A nanobody against a Bartonella phage protein

A surface that mixes charged and hydrophobic side chains poses a double problem: a binder must cover the nonpolar patches without leaving nearby charges stripped of water and unpaired. The site considered here, on a phage protein from Bartonella, was such a surface.

The target, possibly one domain of the protein: MNTLFKLLSWLILLSLAGCEGFFAPPPGEVYGWLKPGADFTEVGKALLECGMPTPYDEDSENREVSINAKATIYACMIQAGFRYKDKAVSRVGGPCYTFKEENLPICQPGAVIPQRSVKKRLNSPFCKKSPVQPECKP

The starting nanobody: EVKLVESGGGLVQPGGSLRLSCAASGFTSSIGIMGWYRQTPGKQRDLVADISRSGSTVYGDSVKGRFTISRDNTKNTVYLQMNSLKPEDTAVYYCAAKPRGRFLFSYWGQGTQVTVSS

The two are predicted to dock like this:
Amino acid sequence: MNTLFKLLSWLILLSLAGCEGFFAPPPGEVYGWLKPGADFTEVGKALLECGMPTPYDEDSENREVSINAKATIYACMIQAGFRYKDKAVSRVGGPCYTFKEENLPICQPGAVIPQRSVKKRLNSPFCKKSPVQPECKP
Amino acid sequence: EVKLVESGGGLVQPGGSLRLSCAASGFTSSIGIMGWYRQTPGKQRDLVADISRSGSTVYGDSVKGRFTISRDNTKNTVYLQMNSLKPEDTAVYYCAAKPRGRFLFSYWGQGTQVTVSS
């Protein structure tokens, strides 16, 4: 009896999960980062200012970003005082640890980690497509 | 625990075909992007192909027209059909999967060797 009820509950949850994209805000990298006092809009601004093309979608602009560019965005976010939620990634040094044998340019000694750039955010693909979004205001 | 299990690699002659498979388990929510990367020694891992949950694909320039990616969302499995293989396709092929909405973090398989040699 309890096993059948648990099975039915699990099947109901799976059905609701099929609708989650219709009723929920789009998922995005904004849910992966924390900084005290920062809401999702502030995280989105930082990601865009660090070079991420769009902070929410997995559209083709994000999918074509190189692994070195992803490592650069990560390093820029850390430098700006954000923490990545997955401590297994952040504790071991993030992408430069994961890809240490690939000799990424951003991971080399003396590499310059870019600062956040409002110009980069406002010129991002996301802000060009949707300039009225909160992340796209100065 | 999330696991990605690759299969289908091996030795093949130039012009031959291989089909790679990668089964994902342990995800608690939907998987967004699944795909394949490849790496030769001393080089960065490069995108071969990826596919979204809705079937949207991106291919690396060197494999367009020869490789086809597909996925079965009910099995959380991604496939790479590799035709007209060339010696320059020799690499370790890694499966990658991202939870929906994630950009910077991927789960990775252990890699499977593909060798194209006459």

The structures and all effects on binding were a prediction model's presumably reasonable guesses; none was measured. Residues are numbered sequentially along each chain.

Initially, the nanobody's CDR3 loop lay against target Glu29, Trp33 and Lys70, CDR2 met target Arg63, and the framework touched target Ile67, Phe99 and Glu102. All mutations were in the nanobody. Each mutant was built from the running best and replaced it only by scoring above it.

The first mutant was Ile51→Glu/Ser56→Tyr, in CDR2. Ser56 had hydrogen-bonded to target Arg63, which Ile51 only grazed. Predicted binding was greatly reduced, and no reliable complex emerged. Tyrosine may have disrupted the hydrogen bonds, or glutamate may have unsettled a position that usually faces the nanobody's core.

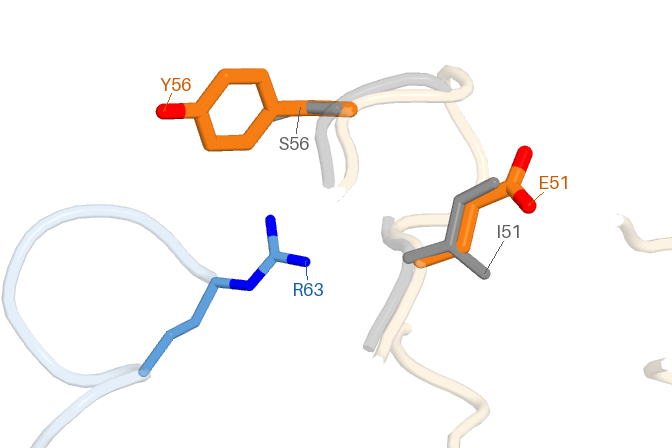
Ser56→Tyr/Ile51→Glu beside target Arg63, with old side chains gray, new ones orange and target residues blue. Each close-up shows one of several predicted models, with close polar atoms joined by dashes; some don't hold up in repeat predictions, and the text doesn't count them.

Gly32→Pro/Arg100→Ser/Ser106→Asn spanned CDR1 and CDR3. Arg100 had formed a salt bridge with target Glu20 and rested on Pro27; Gly32 brushed target Glu58, and Ser106 had no regular partner. The mutant scored far below the start and could not be placed with confidence. The missing ion pair and proline's backbone constraint were both plausible causes.

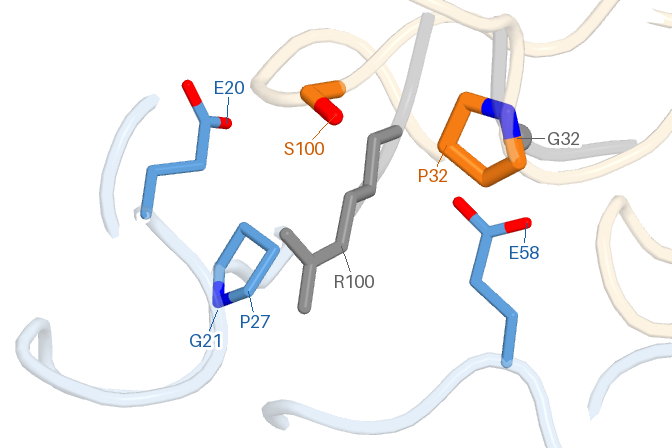
Arg100→Ser/Gly32→Pro, laid onto the earlier pose, with target Glu20, Gly21, Pro27 and Glu58.

In Thr57→Pro/Gly101→Tyr, the threonine had grazed target Arg63, while the glycine shared a main-chain hydrogen bond with target Glu29. Predicted binding was essentially unchanged. Tyr101 lay against target Pro27, Gly28 and Glu58, but binder Ser56 lost a hydrogen bond to target Arg63, so gains and losses perhaps cancelled. Neither mutation was kept.

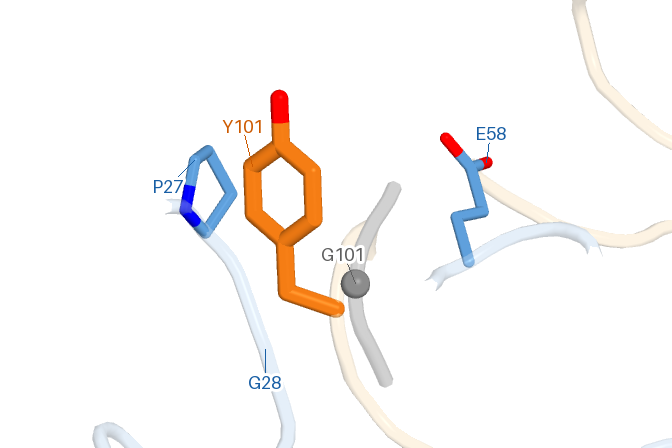
Gly101→Tyr with target Pro27, Gly28 and Glu58.

Gly32→Leu added a side chain where CDR1 had just reached target Glu58. This mutant scored below the start. Its binding geometry was uncertain, but leucine may have crowded the loop or disfavored a conformation open to glycine.

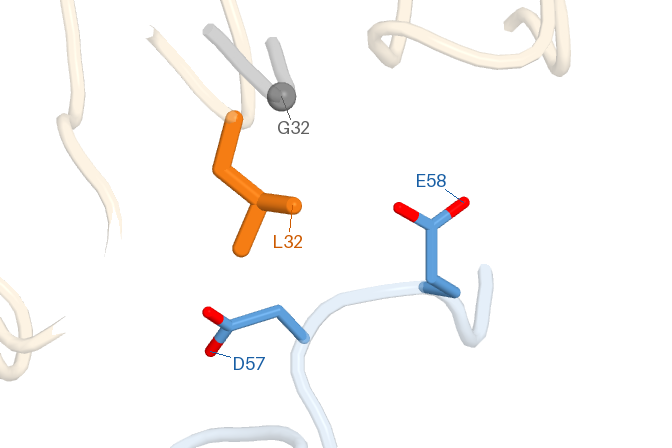
Gly32→Leu near target Asp57 and Glu58.

The neighboring Ile33, which sat against target Glu58 and Arg63, was changed in Ile33→Tyr. Predicted binding was reduced, with no dependable structure to show why. A long aromatic side chain possibly fitted this space less well than a compact, branched one.

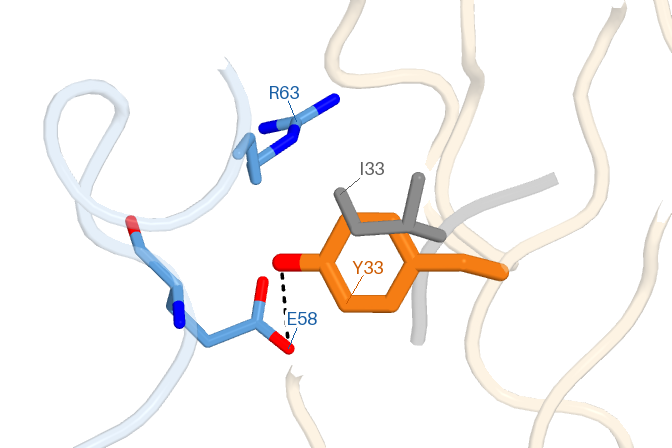
Ile33→Tyr with target Glu58 and Arg63.

Arg102→Asp/Phe103→Tyr altered CDR3. Arg102 had only skimmed target Glu29 and Tyr84, whereas Phe103 nestled among target Glu29, Met52, Asn62, Val65 and Lys70. The pair scored far below the start and gave no convincing complex. The added hydroxyl may have lacked room or a partner, or the new carboxylate may have been repelled by target Glu29.

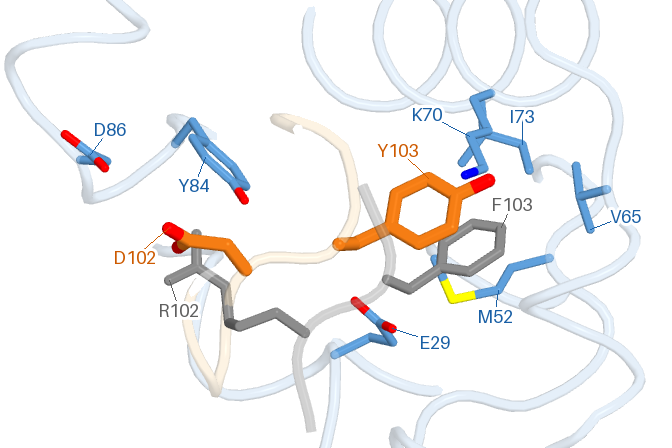
Phe103→Tyr/Arg102→Asp among target residues including Glu29, Met52, Lys70 and Tyr84.

Asp50→Leu/Ile51→Phe/Val58→Ala changed the surroundings of target Arg63, which had formed a salt bridge with binder Asp50, leaned on Val58 and grazed Ile51. Predicted binding was sharply reduced, and the placement became unreliable. Leaving the arginine without its counter-charge was a likely contributor, although the three changes could not be separated.

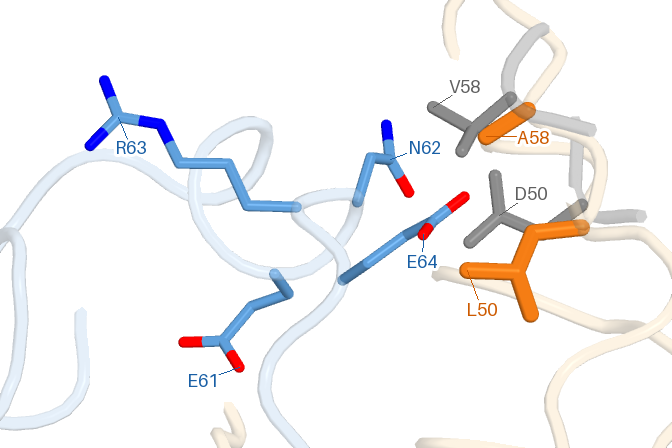
Val58→Ala/Asp50→Leu with target Glu61, Asn62, Arg63 and Glu64.

Next came Gly32→Asn/Lys98→Arg/Pro99→Leu. Gly32 had brushed target Glu58, Lys98 lay near the like charge of target Lys70, and Pro99 made no lasting contact. The mutant scored above the start and became the running best. The contacts did not explain this: the new residues gained none, and binder Gly101 lost its hydrogen bond to target Glu29. An effect on loop shape was possible.

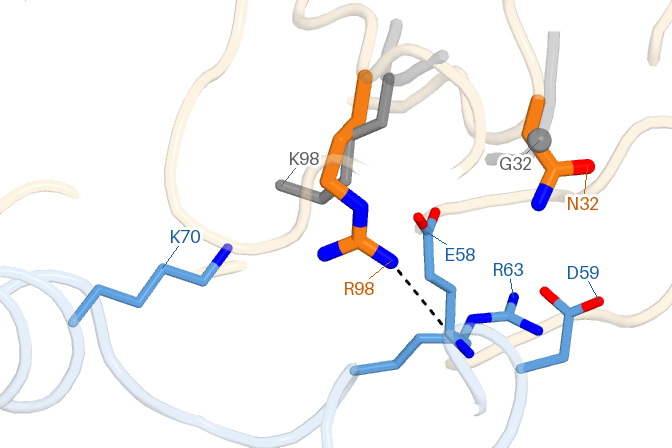
Lys98→Arg/Gly32→Asn with target Glu58, Asp59, Arg63 and Lys70.

Phe103→Gln/Phe105→His replaced two CDR3 rings, the first lodged beside target Met52, Val65 and Lys70, the second resting on target Val89. Predicted binding was greatly reduced. Gln103 retained only target Glu29, while His105 touched target Tyr84, Val89 and Thr98. Lost nonpolar burial at position 103 seemed the likelier cause.

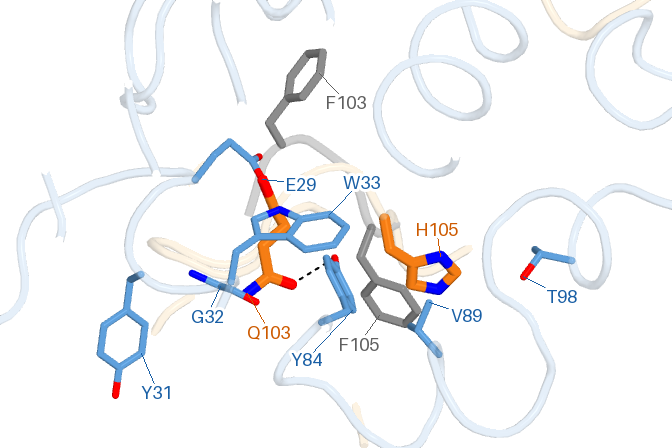
Phe103→Gln/Phe105→His with target residues including Glu29, Tyr84, Val89 and Thr98.

Leu104→Phe enlarged a CDR3 residue that, in the running best, touched target Trp33 and Lys70. Predicted binding improved, and the mutation was carried forward. Phe104 kept those partners, added target Glu29, Leu47, Ile73, Tyr74 and Tyr84, and made a backbone hydrogen bond to Glu29. The broad ring probably filled this aromatic-lined hollow more completely than leucine.

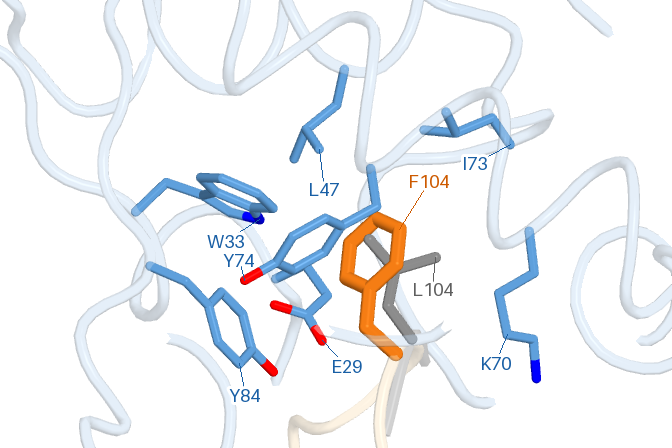
Leu104→Phe among target Glu29, Trp33, Leu47, Lys70, Ile73, Tyr74 and Tyr84.

Val58→Lys/Phe104→Leu exchanged that ring together with a valine lying against target Ser60, Arg63 and Glu64. The mutant scored far below the running best, and no trustworthy complex was found. Beyond giving up the ring's packing, it may have brought a positive charge too close to target Arg63.

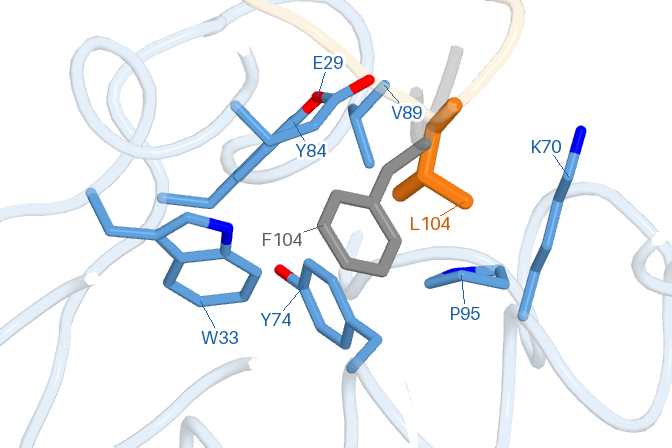
Phe104→Leu with target residues including Glu29, Trp33, Lys70 and Tyr74.

Thr57→Pro/Arg98→Gly/Phe104→Leu changed residues that respectively grazed target Arg63, lay near target Lys70 and occupied the hollow. Predicted binding was much reduced. Leu104 reached only target Lys70 and Tyr74, and Gly98 had no stable partner. Poorer filling probably contributed, and glycine may also have loosened CDR3.

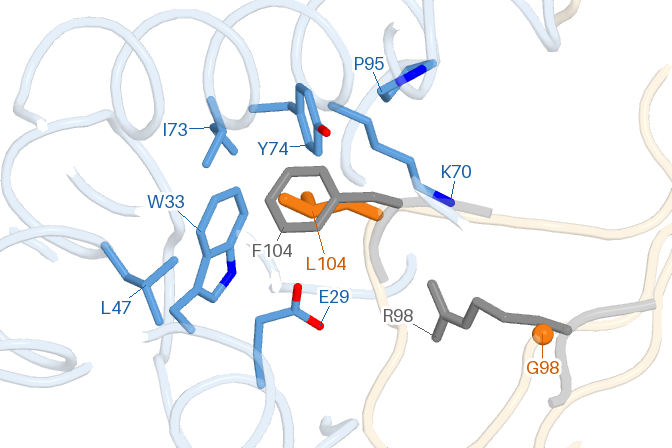
Phe104→Leu/Arg98→Gly with target residues including Trp33, Leu47, Lys70 and Tyr74.

In Asn32→Gly/Ser54→Arg, the asparagine had by now acquired a hydrogen bond to target Glu58, while the serine made no consistent contact. This mutant scored far below the running best. Neither new residue engaged the target, and despite some gains elsewhere, binder Phe104 lost target Leu47 and its hydrogen bond to Glu29. CDR3 had apparently shifted, but neither mutation could be singled out.

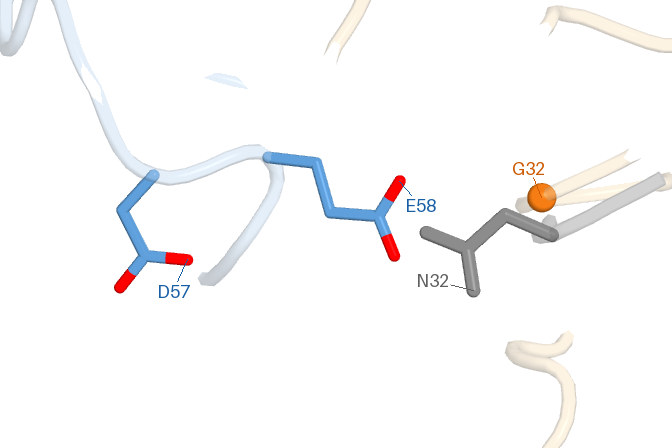
Asn32→Gly near target Asp57 and Glu58.

Asp50→Ile changed only the salt-bridge partner of target Arg63. Predicted binding was severely reduced, leaving no well-defined complex. A hydrocarbon cannot offset a guanidinium charge, so the result suggested that this ion pair mattered, consistent with the earlier mutant containing Leu50.

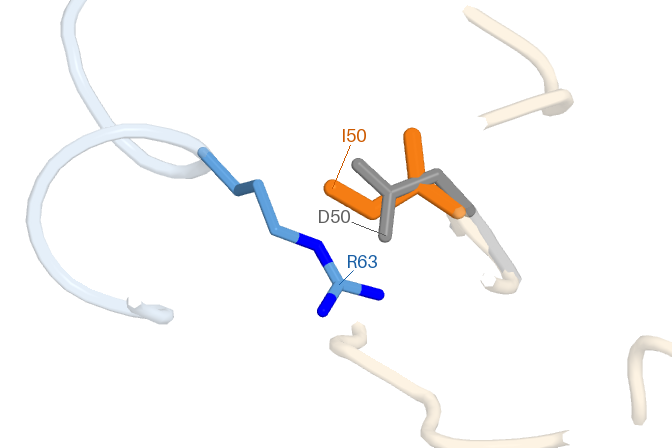
Asp50→Ile, laid onto the earlier pose, beside target Arg63.

Phe103→His altered a residue surrounded by target Glu29, Met52, Asn62, Val65, Lys70 and Ile73. It scored far below the running best. Histidine kept most of these neighbors but lost Val65, Ile73 and the backbone hydrogen bond to Lys70. Like glutamine, it was probably too polar and too small to replace the phenyl ring.

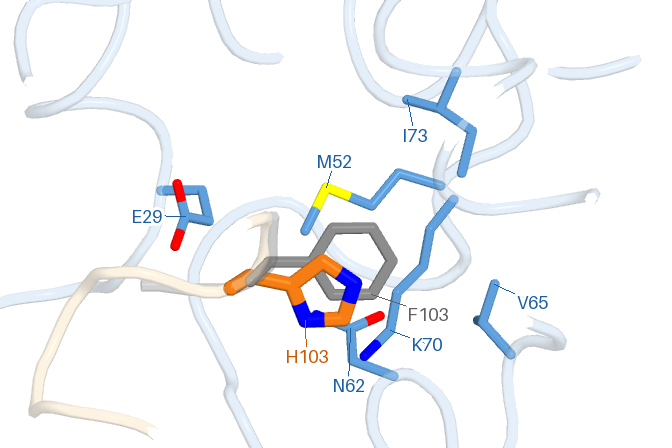
Phe103→His among target Glu29, Met52, Asn62, Val65, Lys70 and Ile73.

Thr57→Asp/Gly101→Leu/Phe105→Val followed. Thr57 had skimmed target Arg63, the Gly101 backbone bonded to target Asp57, and Phe105 rested on target Val89. Predicted binding was greatly reduced. Leu101 engaged target Glu58 instead, Val105 made no persistent contact, and binder Phe104 lost target Glu29 and Leu47. Added bulk at 101 or shorter reach at 105 may have unseated the loop.

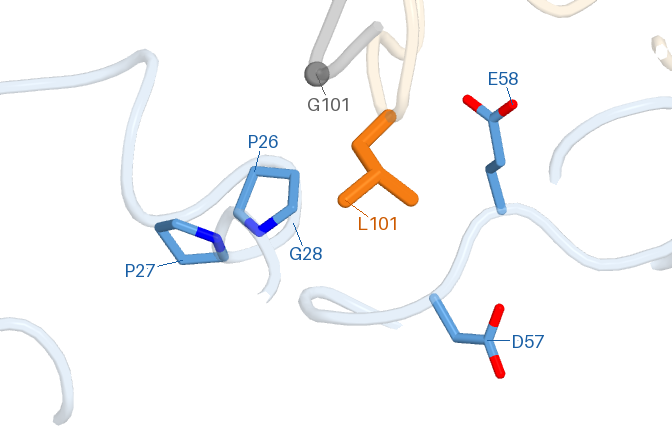
Gly101→Leu with target Pro26, Pro27, Gly28, Asp57 and Glu58.

Ser29→Phe/Asn32→Gly changed a CDR1 serine with no regular partner and the asparagine bonded to target Glu58. The mutant scored above the running best and replaced it. Neither new residue held a target contact, but binder Arg98 gained a salt bridge to target Asp57, and Gly101 regained its main-chain bond to target Glu29. The benefit was presumably indirect. Because Asn32→Gly had also accompanied Ser54→Arg, its partner mutation probably decided each outcome.

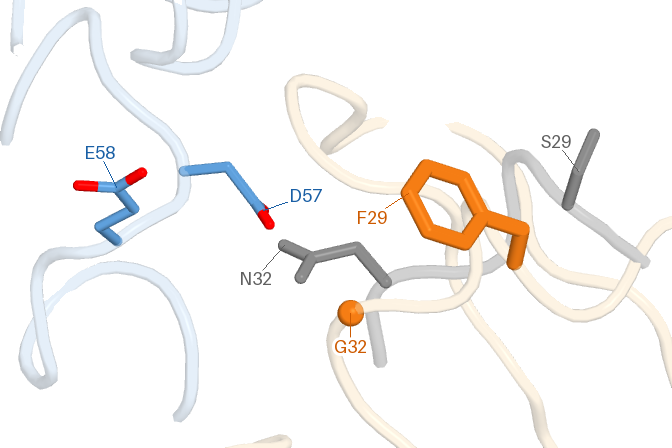
Asn32→Gly/Ser29→Phe with target Asp57 and Glu58.

Arg98→Lys/Leu99→Pro restored two starting residues. Arg98 had paired with target Asp57 near Lys70, while Leu99 had no lasting contact. Predicted binding was greatly reduced. Lys98 made no salt bridge, Pro99 merely brushed target Asp86, and binder Phe104 again lost target Leu47 and its hydrogen bond to Glu29. Arginine's longer reach, a backbone free of proline, or both may have held CDR3 in position.

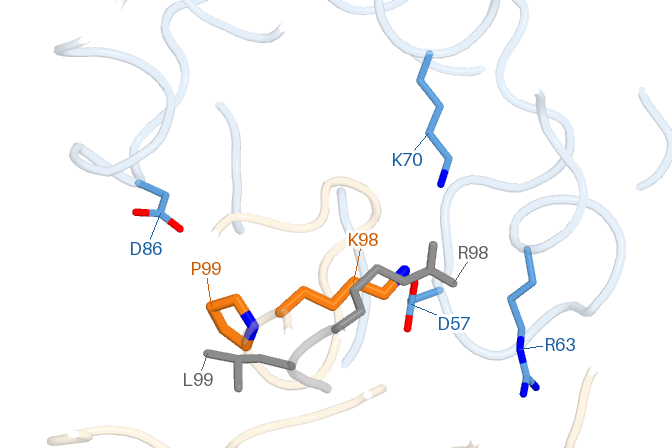
Arg98→Lys/Leu99→Pro with target Asp57, Arg63, Lys70 and Asp86.

The best design overall carried Ser29→Phe/Lys98→Arg/Pro99→Leu/Leu104→Phe, with position 32 back at glycine. It scored far above the start, and its interface was predicted with confidence.

Its sequence: EVKLVESGGGLVQPGGSLRLSCAASGFTFSIGIMGWYRQTPGKQRDLVADISRSGSTVYGDSVKGRFTISRDNTKNTVYLQMNSLKPEDTAVYYCAARLRGRFFFSYWGQGTQVTVSS

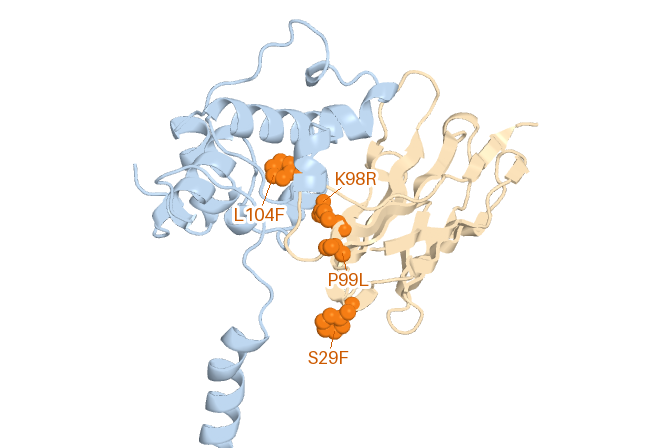
The final complex, with the target pale blue, the nanobody pale orange and side chains that differ from the start as orange spheres.

Against this target, the predictions favored a run of phenylalanines in CDR3: Phe103 against target Met52, Val65 and Ile73, Phe104 against target Trp33, Leu47 and Tyr74, and Phe105 against target Tyr84, Val89 and Pro95. Single mutations supported the first two, whereas Phe105 was changed only in combination. Around this core they favored paired charges, most clearly binder Asp50 with target Arg63, and more tentatively Arg98, accompanied by Leu99, with target Asp57. Binder Ser56 also bonded to Arg63, and the CDR3 backbone to target Glu29. Framework Arg45 paired with target Glu102 and Trp108 covered target Ile67 and Phe99, though neither was tested.

The predictions disfavored polar replacements at binder position 103, the smaller leucine at 104, a hydrophobic residue at 50, leucine at 32 and tyrosine at 33. Several poorly scoring mutants also drew Phe104 away from target Leu47 and broke its hydrogen bond to Glu29 without changing that residue, which suggested avoiding mutations elsewhere that disturb how the aromatic loop is seated.